Design review: an antibody Fv against a Geothrix HPF/RaiA family ribosome-associated protein

Target sequence: MRIEVRSSGFTTSEALRAHLERRLGSAIARRADGILRLVVRMRDENGPRGGLDKRCRIEFELRGGPRQVVEAVAGDFYAAVDAASRRLGRAVDRALDRPLG

Starting Fv, with heavy (HC) and light (LC) chains each numbered sequentially: VH: EVQLQESGPSLVKPSQTLSLTCSVTGDSITNNLWSWIRKFPGNKLEYMGYIFLGGVTYYHPSLKSRISITRDTSKNQYYLQLNSVTTEDTATYYCARGRPFYWGQGTSVTVSS VL: DIVLTQSPATLSVTPGDSVSLSCRASQSIGRLLHWYQQKSHESPRLLIKYVNELDSGIPSRFSGSGSGTDFTLSINSVETEDFGMYFCQQGYSDLLTFGGGTKLEIK

Here is the predicted structure of the unmutated complex.
């Protein structure tokens, strides 16, 4: 499994990167062999201020399945990462629990 | 080609800590899930635990009070520590990559006085 | 714990025979069942993943079937290199478990 993390509009801190990796790890550990690649894109969509302007987008490629995307937008990146990681876990479980051809 | 090589002592005294190293070549230990598995005399296999992305670990419930799995990403190595060993910990210890498993060569460990 | 029961414990055959090895789970594990081969003085080798997917480089004489609780590894026309231990392993729970093994030996 390959994991890429990309950011736009800000520089990812060590603390945020560690938080992301821990949330991803917890979300997908039991399905790890079923996932070929993860690409995480974090973007400060900012506009001027306030609101829900931090996006975490996770593109994932499954063994024998299509590429899929989950994402979340929140007021801070830790919250966006948490929500996107939970959505990733659910999406991976649904996709890999389907009957294989 | 990915290779996994276990290293450590072949003999450990009861009550001591068993410490093993898995050296990995051909892949980064940040890219996958890395396990320790042991095979007892009599061909019984036991899953001991893993280390994964972000340093996330899992441990066999019966070992949870005595086991630690750690890593050094700069050396591309991960480690097993098993505290307070008894003769019942005598086994061949394997490191393993992924799920399902691609196994290392194994290292035989005897716990004896 | 999910218990995997393999049978028979030992299977004695002549090269050229076709054989089936059984693995039964104590609860449904879907298709999250894998098979390993271990020859004398070697590490386990992944044969079949997810019930019926041969790993790279595994001869087509090996096949797998089943779902839920009952799984079978089949070897069509056993060769001398196939003798050894065979283990099933479930990937359904966080606590992964192995079967007790089937020894395939020459008659």
């Amino acid at each position: 499994m390959r994991i890429e993390v990309r950011s736009s509009g800000f520089t990812t801190s060590e603390a945020l990167r560690a938080h992301l990796e821990r949330r991803l790890g917890s979300a997908i550990a039991r399905r790890a062999d079923g996932i070929l690649r993860l690409v995480v894109r974090m973007r400060d969509e900012n506009g001027p201020r306030g609101g829900l302007d931090k996006r975490c987008r996770i593109e994932f490629e499954l063994r024998g399945g299509p590429r899929q995307v989950v994402e979340a937008v929140a007021g801070d990146f830790y919250a966006a990462v948490d929500a996107a990681s939970r959505r990733l876990g659910r999406a991976v479980d649904r996709a890999l629990d389907r009957p294989l051809g | 080609e990915v290779q996994l090589q276990e290293s450590g002592p072949s003999l450990v005294k009861p009550s001591q800590t068993l410490s093993l190293t898995c050296s990995v070549t051909g892949d980064s230990i940040t890219n996958n899930l890395w396990s320790w598995i042991r095979k007892f005399p009599g061909n019984k296999l036991e899953y001991m635990g893993y280390i994964f992305l972000g340093g996330v670990t899992y441990y066999h419930p019966s070992l949870k009070s005595r086991i630690s799995i750690t890593r050094d990403t700069s050396k591309n190595q991960y480690y097993l520590q098993l505290n307070s060993v008894t003769t019942e910990d005598t086994a061949t210890y394997y490191c393993a990559r992924g799920r399902p498993f691609y196994w290392g060569q194994g290292t035989s460990v005897t716990v004896s006085s | 714990d999910i218990v995997l029961t393999q049978s028979p414990a030992t299977l004695s055959v002549t090269p050229g025979d076709s054989v089936s090895l059984s693995c039964r789970a104590s609860q449904s594990i879907g298709r999250l069942l894998h098979w390993y081969q271990q020859k004398s003085h070697e590490s386990p080798r992944l044969l079949i993943k997810y019930v019926n997917e041969l790993d790279s480089g595994i001869p087509s004489r090996f096949s797998g079937s089943g779902s839920g609780t009952d799984f079978t590894l089949s070897i069509n026309s056993v060769e001398t290199e196939d003798f050894g231990m065979y283990f099933c392993q479930q990937g359904y729970s966080d606590l992964l478990t192995f079967g007790g093994g089937t020894k395939l030996e020459i008659k």

All structures and effects on binding here are a model's predictions, presumably reasonable but not measured.

1. The first candidate carries HC G54S and LC Y50R/E53F. In the starting baseline, HC G54 grazes target E21 and R22, while LC Y50 rests against target R63 and LC E53 forms a salt bridge with it. Consider these mutations, which are predicted to worsen binding sharply. No reliable pose emerges. Removing an acid and adding a positive charge beside target R63 may cause repulsion, though the HC mutation could also contribute.

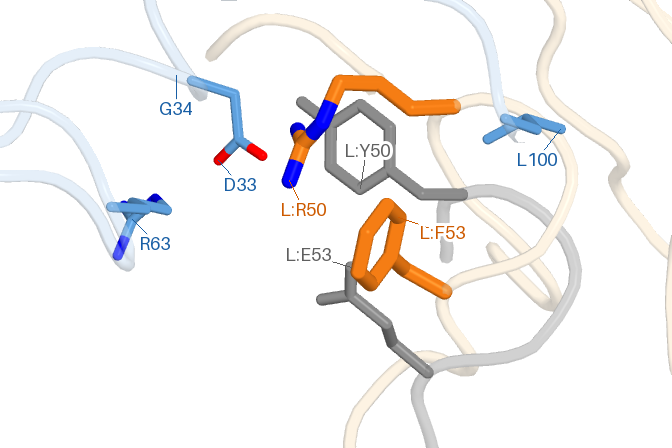
LC Y50R/E53F near target D33, R63 and L100, with old side chains gray, new ones orange and target residues blue. Each close-up shows one of several predicted models, with close polar atoms joined by dashes; the description keeps to bonds found in a majority of the models.

2. HC F52E/L53I and LC L32I come next. HC F52 lies against target M1, G25, I28, A29 and A32, and HC L53 against target I3, E21, L24 and G25; LC L32 only brushes target R31. With these on the binder, predicted binding is far below the baseline. The complex cannot be modelled with confidence. The likeliest cost is placing a charged glutamate on the largely nonpolar patch that the phenyl ring covers.

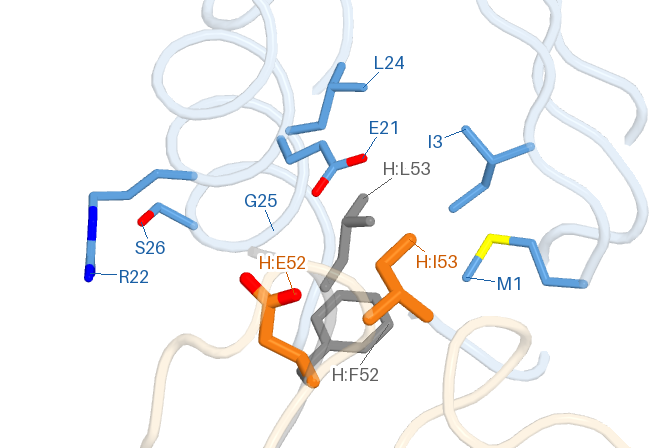
HC F52E/L53I, overlaid on the baseline pose, with target M1, I3, E21, L24 and G25.

3. This candidate combines HC T30N/G54R with LC D94L. HC T30 has no lasting contact, HC G54 skims target E21 and R22, and LC D94 just reaches target R30. The mutated binder is expected to bind much less avidly than the baseline. Its placement is uncertain, so contacts offer no explanation. One possibility is that HC position 54 has little room for a side chain.

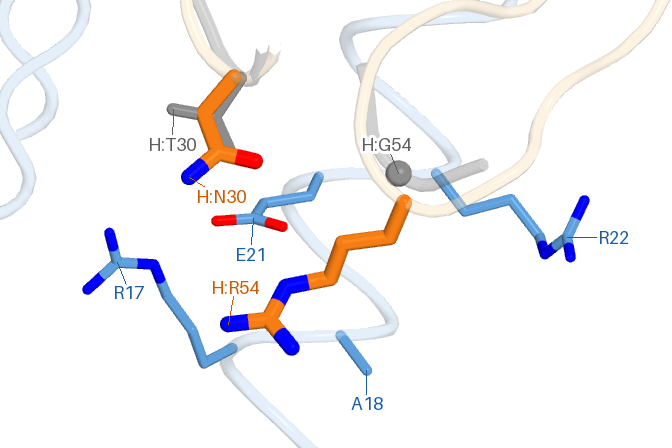
HC T30N/G54R, overlaid on the baseline pose, with target R17, A18, E21 and R22.

4. HC N32I/L53F and LC D94M alter the leucine on target I3, E21, L24 and G25, plus two marginal contacts: HC N32 with target M1 and LC D94 with target R30. Consider this set, which tends to worsen modelled binding. HC F53 loses target G25 and HC I32 stays marginal, while LC M94 settles against target R30 and the LC Y92 backbone gains a hydrogen bond to target R31. The ring may fit the helix less closely than leucine, but its effect is not isolated.

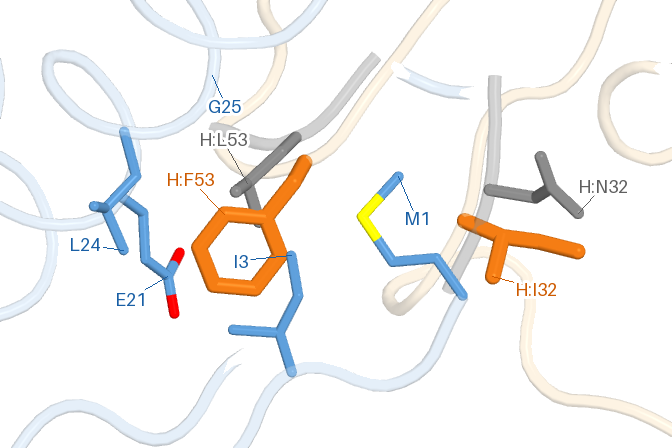
HC N32I/L53F with target M1, I3, E21, L24 and G25.

5. HC L33I/V56H replaces a leucine touching target A32 and a valine touching target R22 and G25. With this pair on the binder, predicted binding is down against the baseline. HC I33 keeps target A32, but HC H56 retains only target G25. Elsewhere, HC F52 loses target A32 and LC Y50 gains target D33. A small shift in how the HC sits on the helix may be responsible.

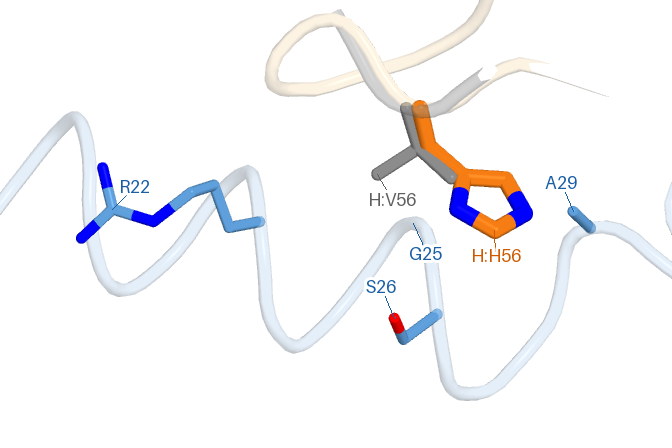
HC V56H with target R22, G25, S26 and A29.

6. HC Y50W/G54N/R99M changes the tyrosine on target A29, the glycine near target E21 and R22, and the arginine against target D33. This binder is predicted to hold the target far less avidly than the baseline. No dependable pose is found. Added bulk at HC positions 50 and 54 could crowd the helix, and methionine removes a positive charge beside an aspartate.

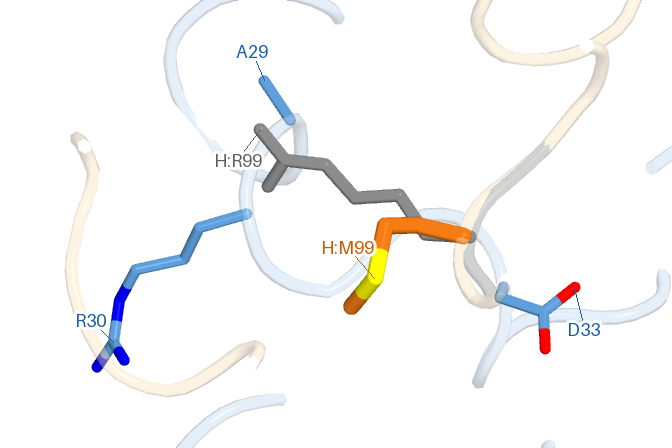
HC R99M, overlaid on the baseline pose, with target A29, R30 and D33.

7. HC F52M/R99H exchanges the ring covering target M1, G25, I28, A29 and A32, along with the arginine beside target D33. Consider this pair, which is computed to weaken binding greatly. The model cannot settle on a pose. Methionine is nonpolar but lacks a flat, rigid face, and histidine is shorter than arginine and mostly neutral, so either might be at fault.

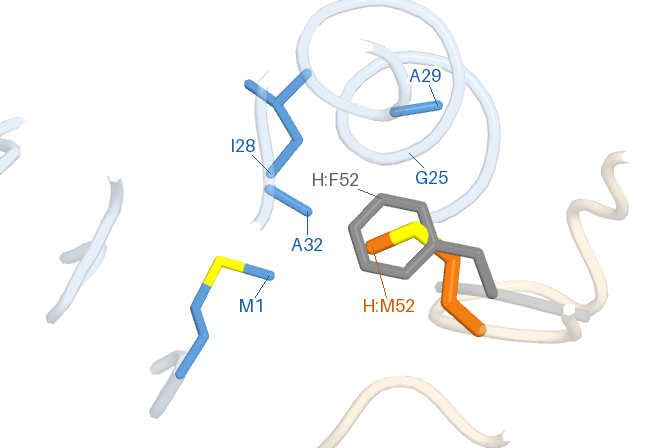
HC F52M with target M1, G25, I28, A29 and A32.

8. HC T30K and LC G30K/G91S all fall at positions without a stable target contact. With these on the binder, predicted binding is up, and the candidate becomes the baseline. LC K30 lies along target D97 and hydrogen-bonds to its backbone, LC S91 hydrogen-bonds to target D33, and HC K30 stays unengaged. The gain plausibly comes from LC donors reaching acidic parts of the target, although no mutation is tested alone.

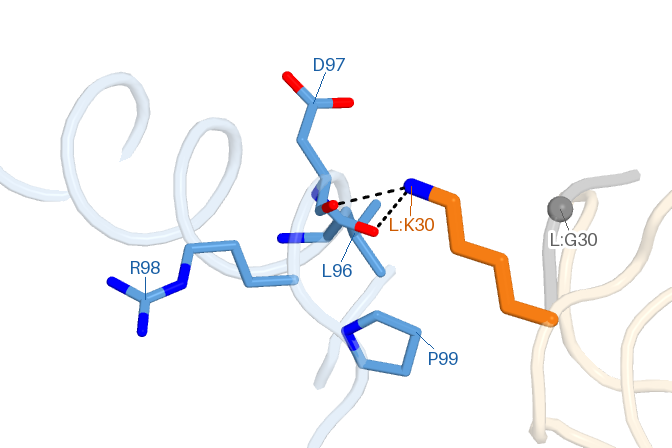
LC G30K with target L96, D97, R98 and P99.

9. The next candidate adds HC L33I/L53I and LC Y50S. In the new baseline, HC L33 grazes target A29 and A32, HC L53 covers its usual patch, and LC Y50 leans on target R63 while hydrogen-bonding to the side chain and backbone of target D33. The resulting binder is expected to bind less avidly than the baseline. LC S50 loses both bonds and scarcely reaches target R63. HC I33 meets target A32, but HC I53 loses target E21 and HC V56 loses target S26. Serine is probably too short to stand in for tyrosine.

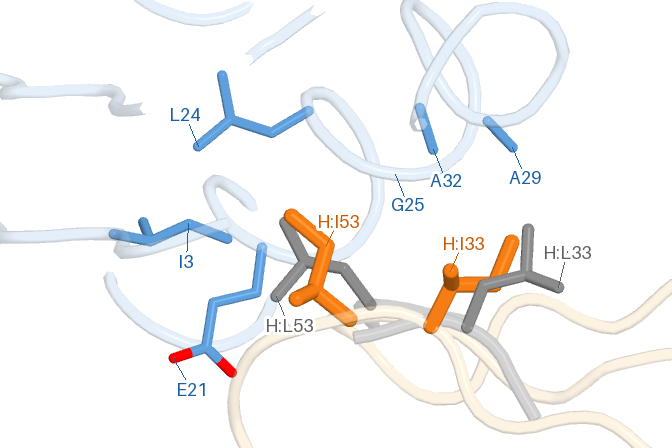
HC L33I/L53I with target I3, E21, L24, G25, A29 and A32.

10. HC L33F and LC Y50M revisit the leucine near target A29 and A32 and the tyrosine engaging target D33 and R63. Consider this combination, which is predicted to worsen binding severely. HC F33 presses on both alanines, but HC Y50 loses target A29, HC V56 loses target S26, and LC M50 makes no lasting contact. The larger ring may displace its neighbours, while methionine cannot replace the tyrosine's hydrogen bonds.

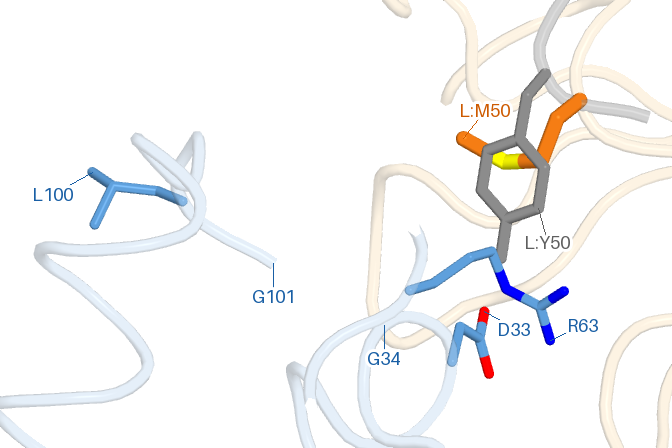
LC Y50M with target D33, G34, R63 and L100.

11. HC F52Y/L53Y puts tyrosines at the two positions covering target M1, I3 and the helical face from E21 to A32. With both on the binder, computed binding falls below the baseline. HC Y53 keeps the leucine's partners, but HC Y52 loses target M1, and HC R99 loses a hydrogen bond to the backbone of target A29. The extra bulk and hydroxyls may suit this mostly nonpolar surface poorly.

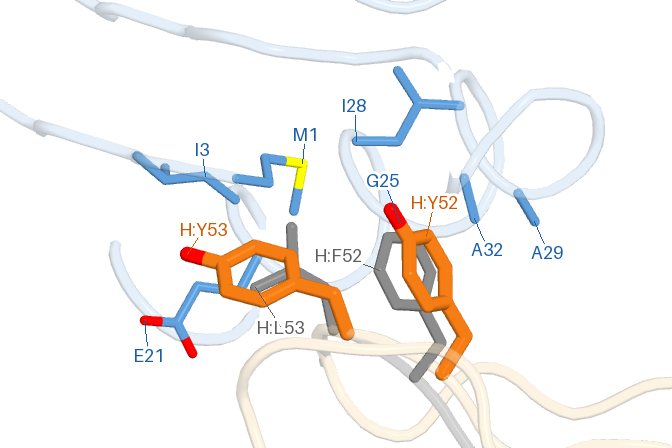
HC F52Y/L53Y with target M1, I3, E21, G25, I28, A29 and A32.

12. HC F52T and LC K30R replace the ring spanning target M1, G25, I28, A29 and A32 and the lysine bonded to the backbone of target D97. By prediction, this binder should bind far less avidly than the baseline. It has no trustworthy pose. Threonine probably covers too little of the ring's patch, in line with the other HC F52 replacements, though the arginine's share is unknown.

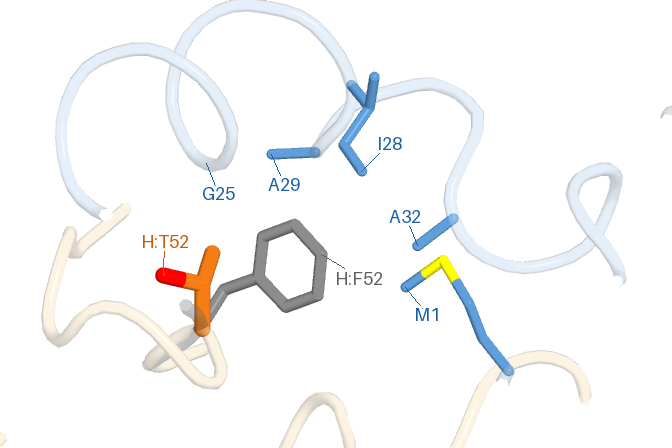
HC F52T, overlaid on the baseline pose, with target M1, G25, I28, A29 and A32.

13. HC N32Q and LC L32H change two residues that make no consistent target contact in the baseline. Consider these mutations, which tend to improve modelled binding and are carried forward as the new baseline. LC H32 rests on target R31 and hydrogen-bonds to target D97. HC Q32 remains free, although its neighbour HC N31 now touches target I3, and LC D94 loses a salt bridge to target R30. Histidine seems to suit this polar spot by offering both a ring and a hydrogen bond, but the HC mutation may help indirectly.

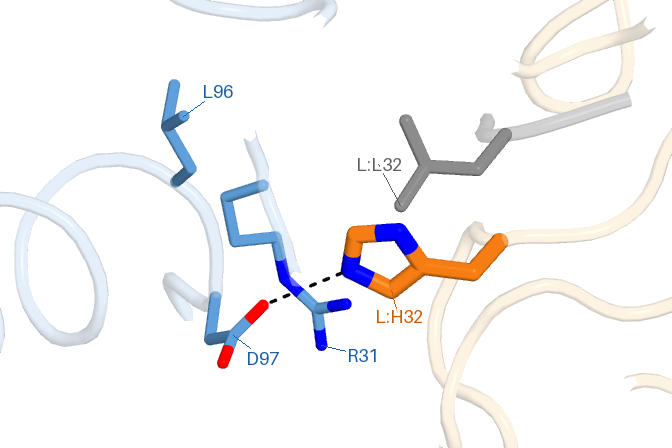
LC L32H with target R31, L96 and D97.

14. HC L53F joins LC E53L/Y92G. HC L53 contacts target I3, E21, L24 and G25, LC E53 pairs with target R63, and the LC Y92 backbone hydrogen-bonds to target R30 and R31. With these on the binder, predicted binding is about flat, and the baseline stays. Both LC positions disengage and HC F53 loses target G25. Salt bridges appear from HC K30 to target E21, HC R99 to target D33 and LC D94 to target R30, perhaps offsetting the losses.

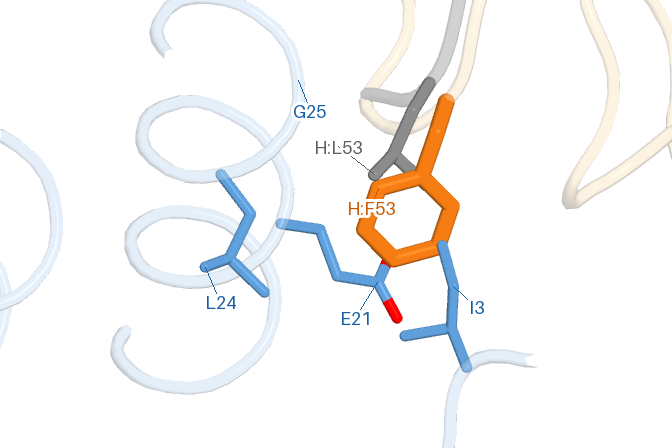
HC L53F with target I3, E21, L24 and G25.

15. HC L53K and LC E53D/Y92Q act on the same residues, which contact the patch around target L24, target R63, and target R30 and R31, respectively. This binder is expected to bind much less avidly than the baseline. HC K53 keeps target I3 and forms a salt bridge with target E21, but leaves target L24 and G25. LC D53 loses target R63, and LC Q92 keeps only the backbone bond to target R30. The new ion pair apparently cannot repay the combined loss of packing and LC contacts.

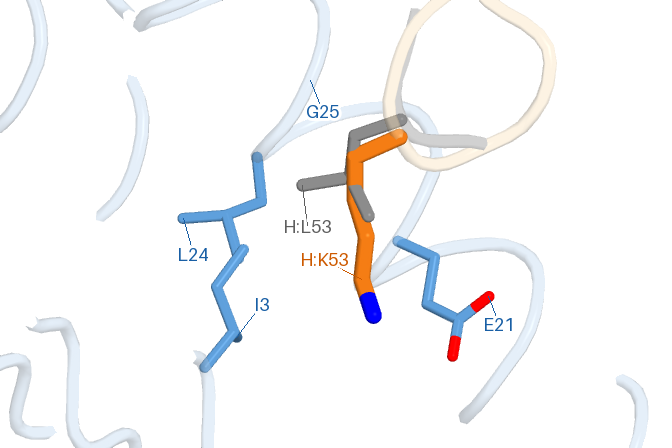
HC L53K with target I3, E21, L24 and G25.

The best design is candidate 13, which carries HC T30K/N32Q and LC G30K/L32H/G91S and is predicted to bind far better than the start.

Its sequence: VH: EVQLQESGPSLVKPSQTLSLTCSVTGDSIKNQLWSWIRKFPGNKLEYMGYIFLGGVTYYHPSLKSRISITRDTSKNQYYLQLNSVTTEDTATYYCARGRPFYWGQGTSVTVSS VL: DIVLTQSPATLSVTPGDSVSLSCRASQSIKRHLHWYQQKSHESPRLLIKYVNELDSGIPSRFSGSGSGTDFTLSINSVETEDFGMYFCQQSYSDLLTFGGGTKLEIK

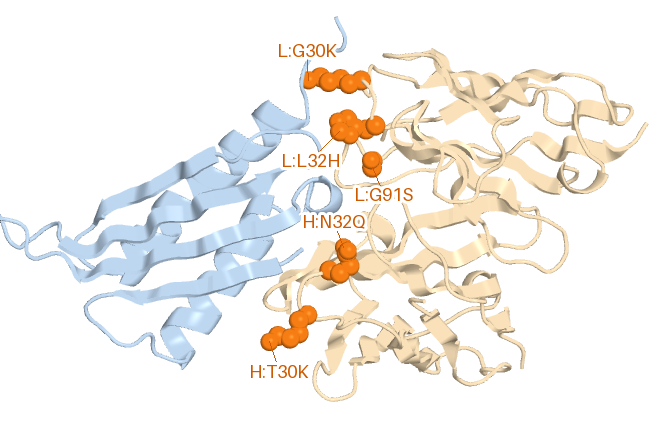
The whole final complex, with the target pale blue, the binder pale orange and side chains that differ from the start as orange spheres.

The predictions favor a nonpolar HC surface against the target helix around G25. That means phenylalanine at HC 52 over target M1, G25, I28, A29 and A32, and leucine at HC 53 over target I3, E21, L24 and G25. HC Y50 and V56 flank this core, and HC R99 reaches target A29, R30 and D33.

On the LC, they favor hydrogen-bonding groups: K30 and H32 toward target D97, Y50 toward target D33, and the backbone of S91 and Y92 toward target R31. LC E53 pairs with target R63, though one candidate loses this bridge and the LC Y92 bonds without a net predicted cost while other salt bridges form.

Both improvements put polar side chains at positions with no stable contact and leave the core intact. The predictions argue against replacing HC F52 or LC Y50, putting charge into the nonpolar core, or adding a side chain at HC G54. Candidates that mutate HC L33 or R99 also fare worse. Because every candidate combines mutations, each of these preferences remains an inference.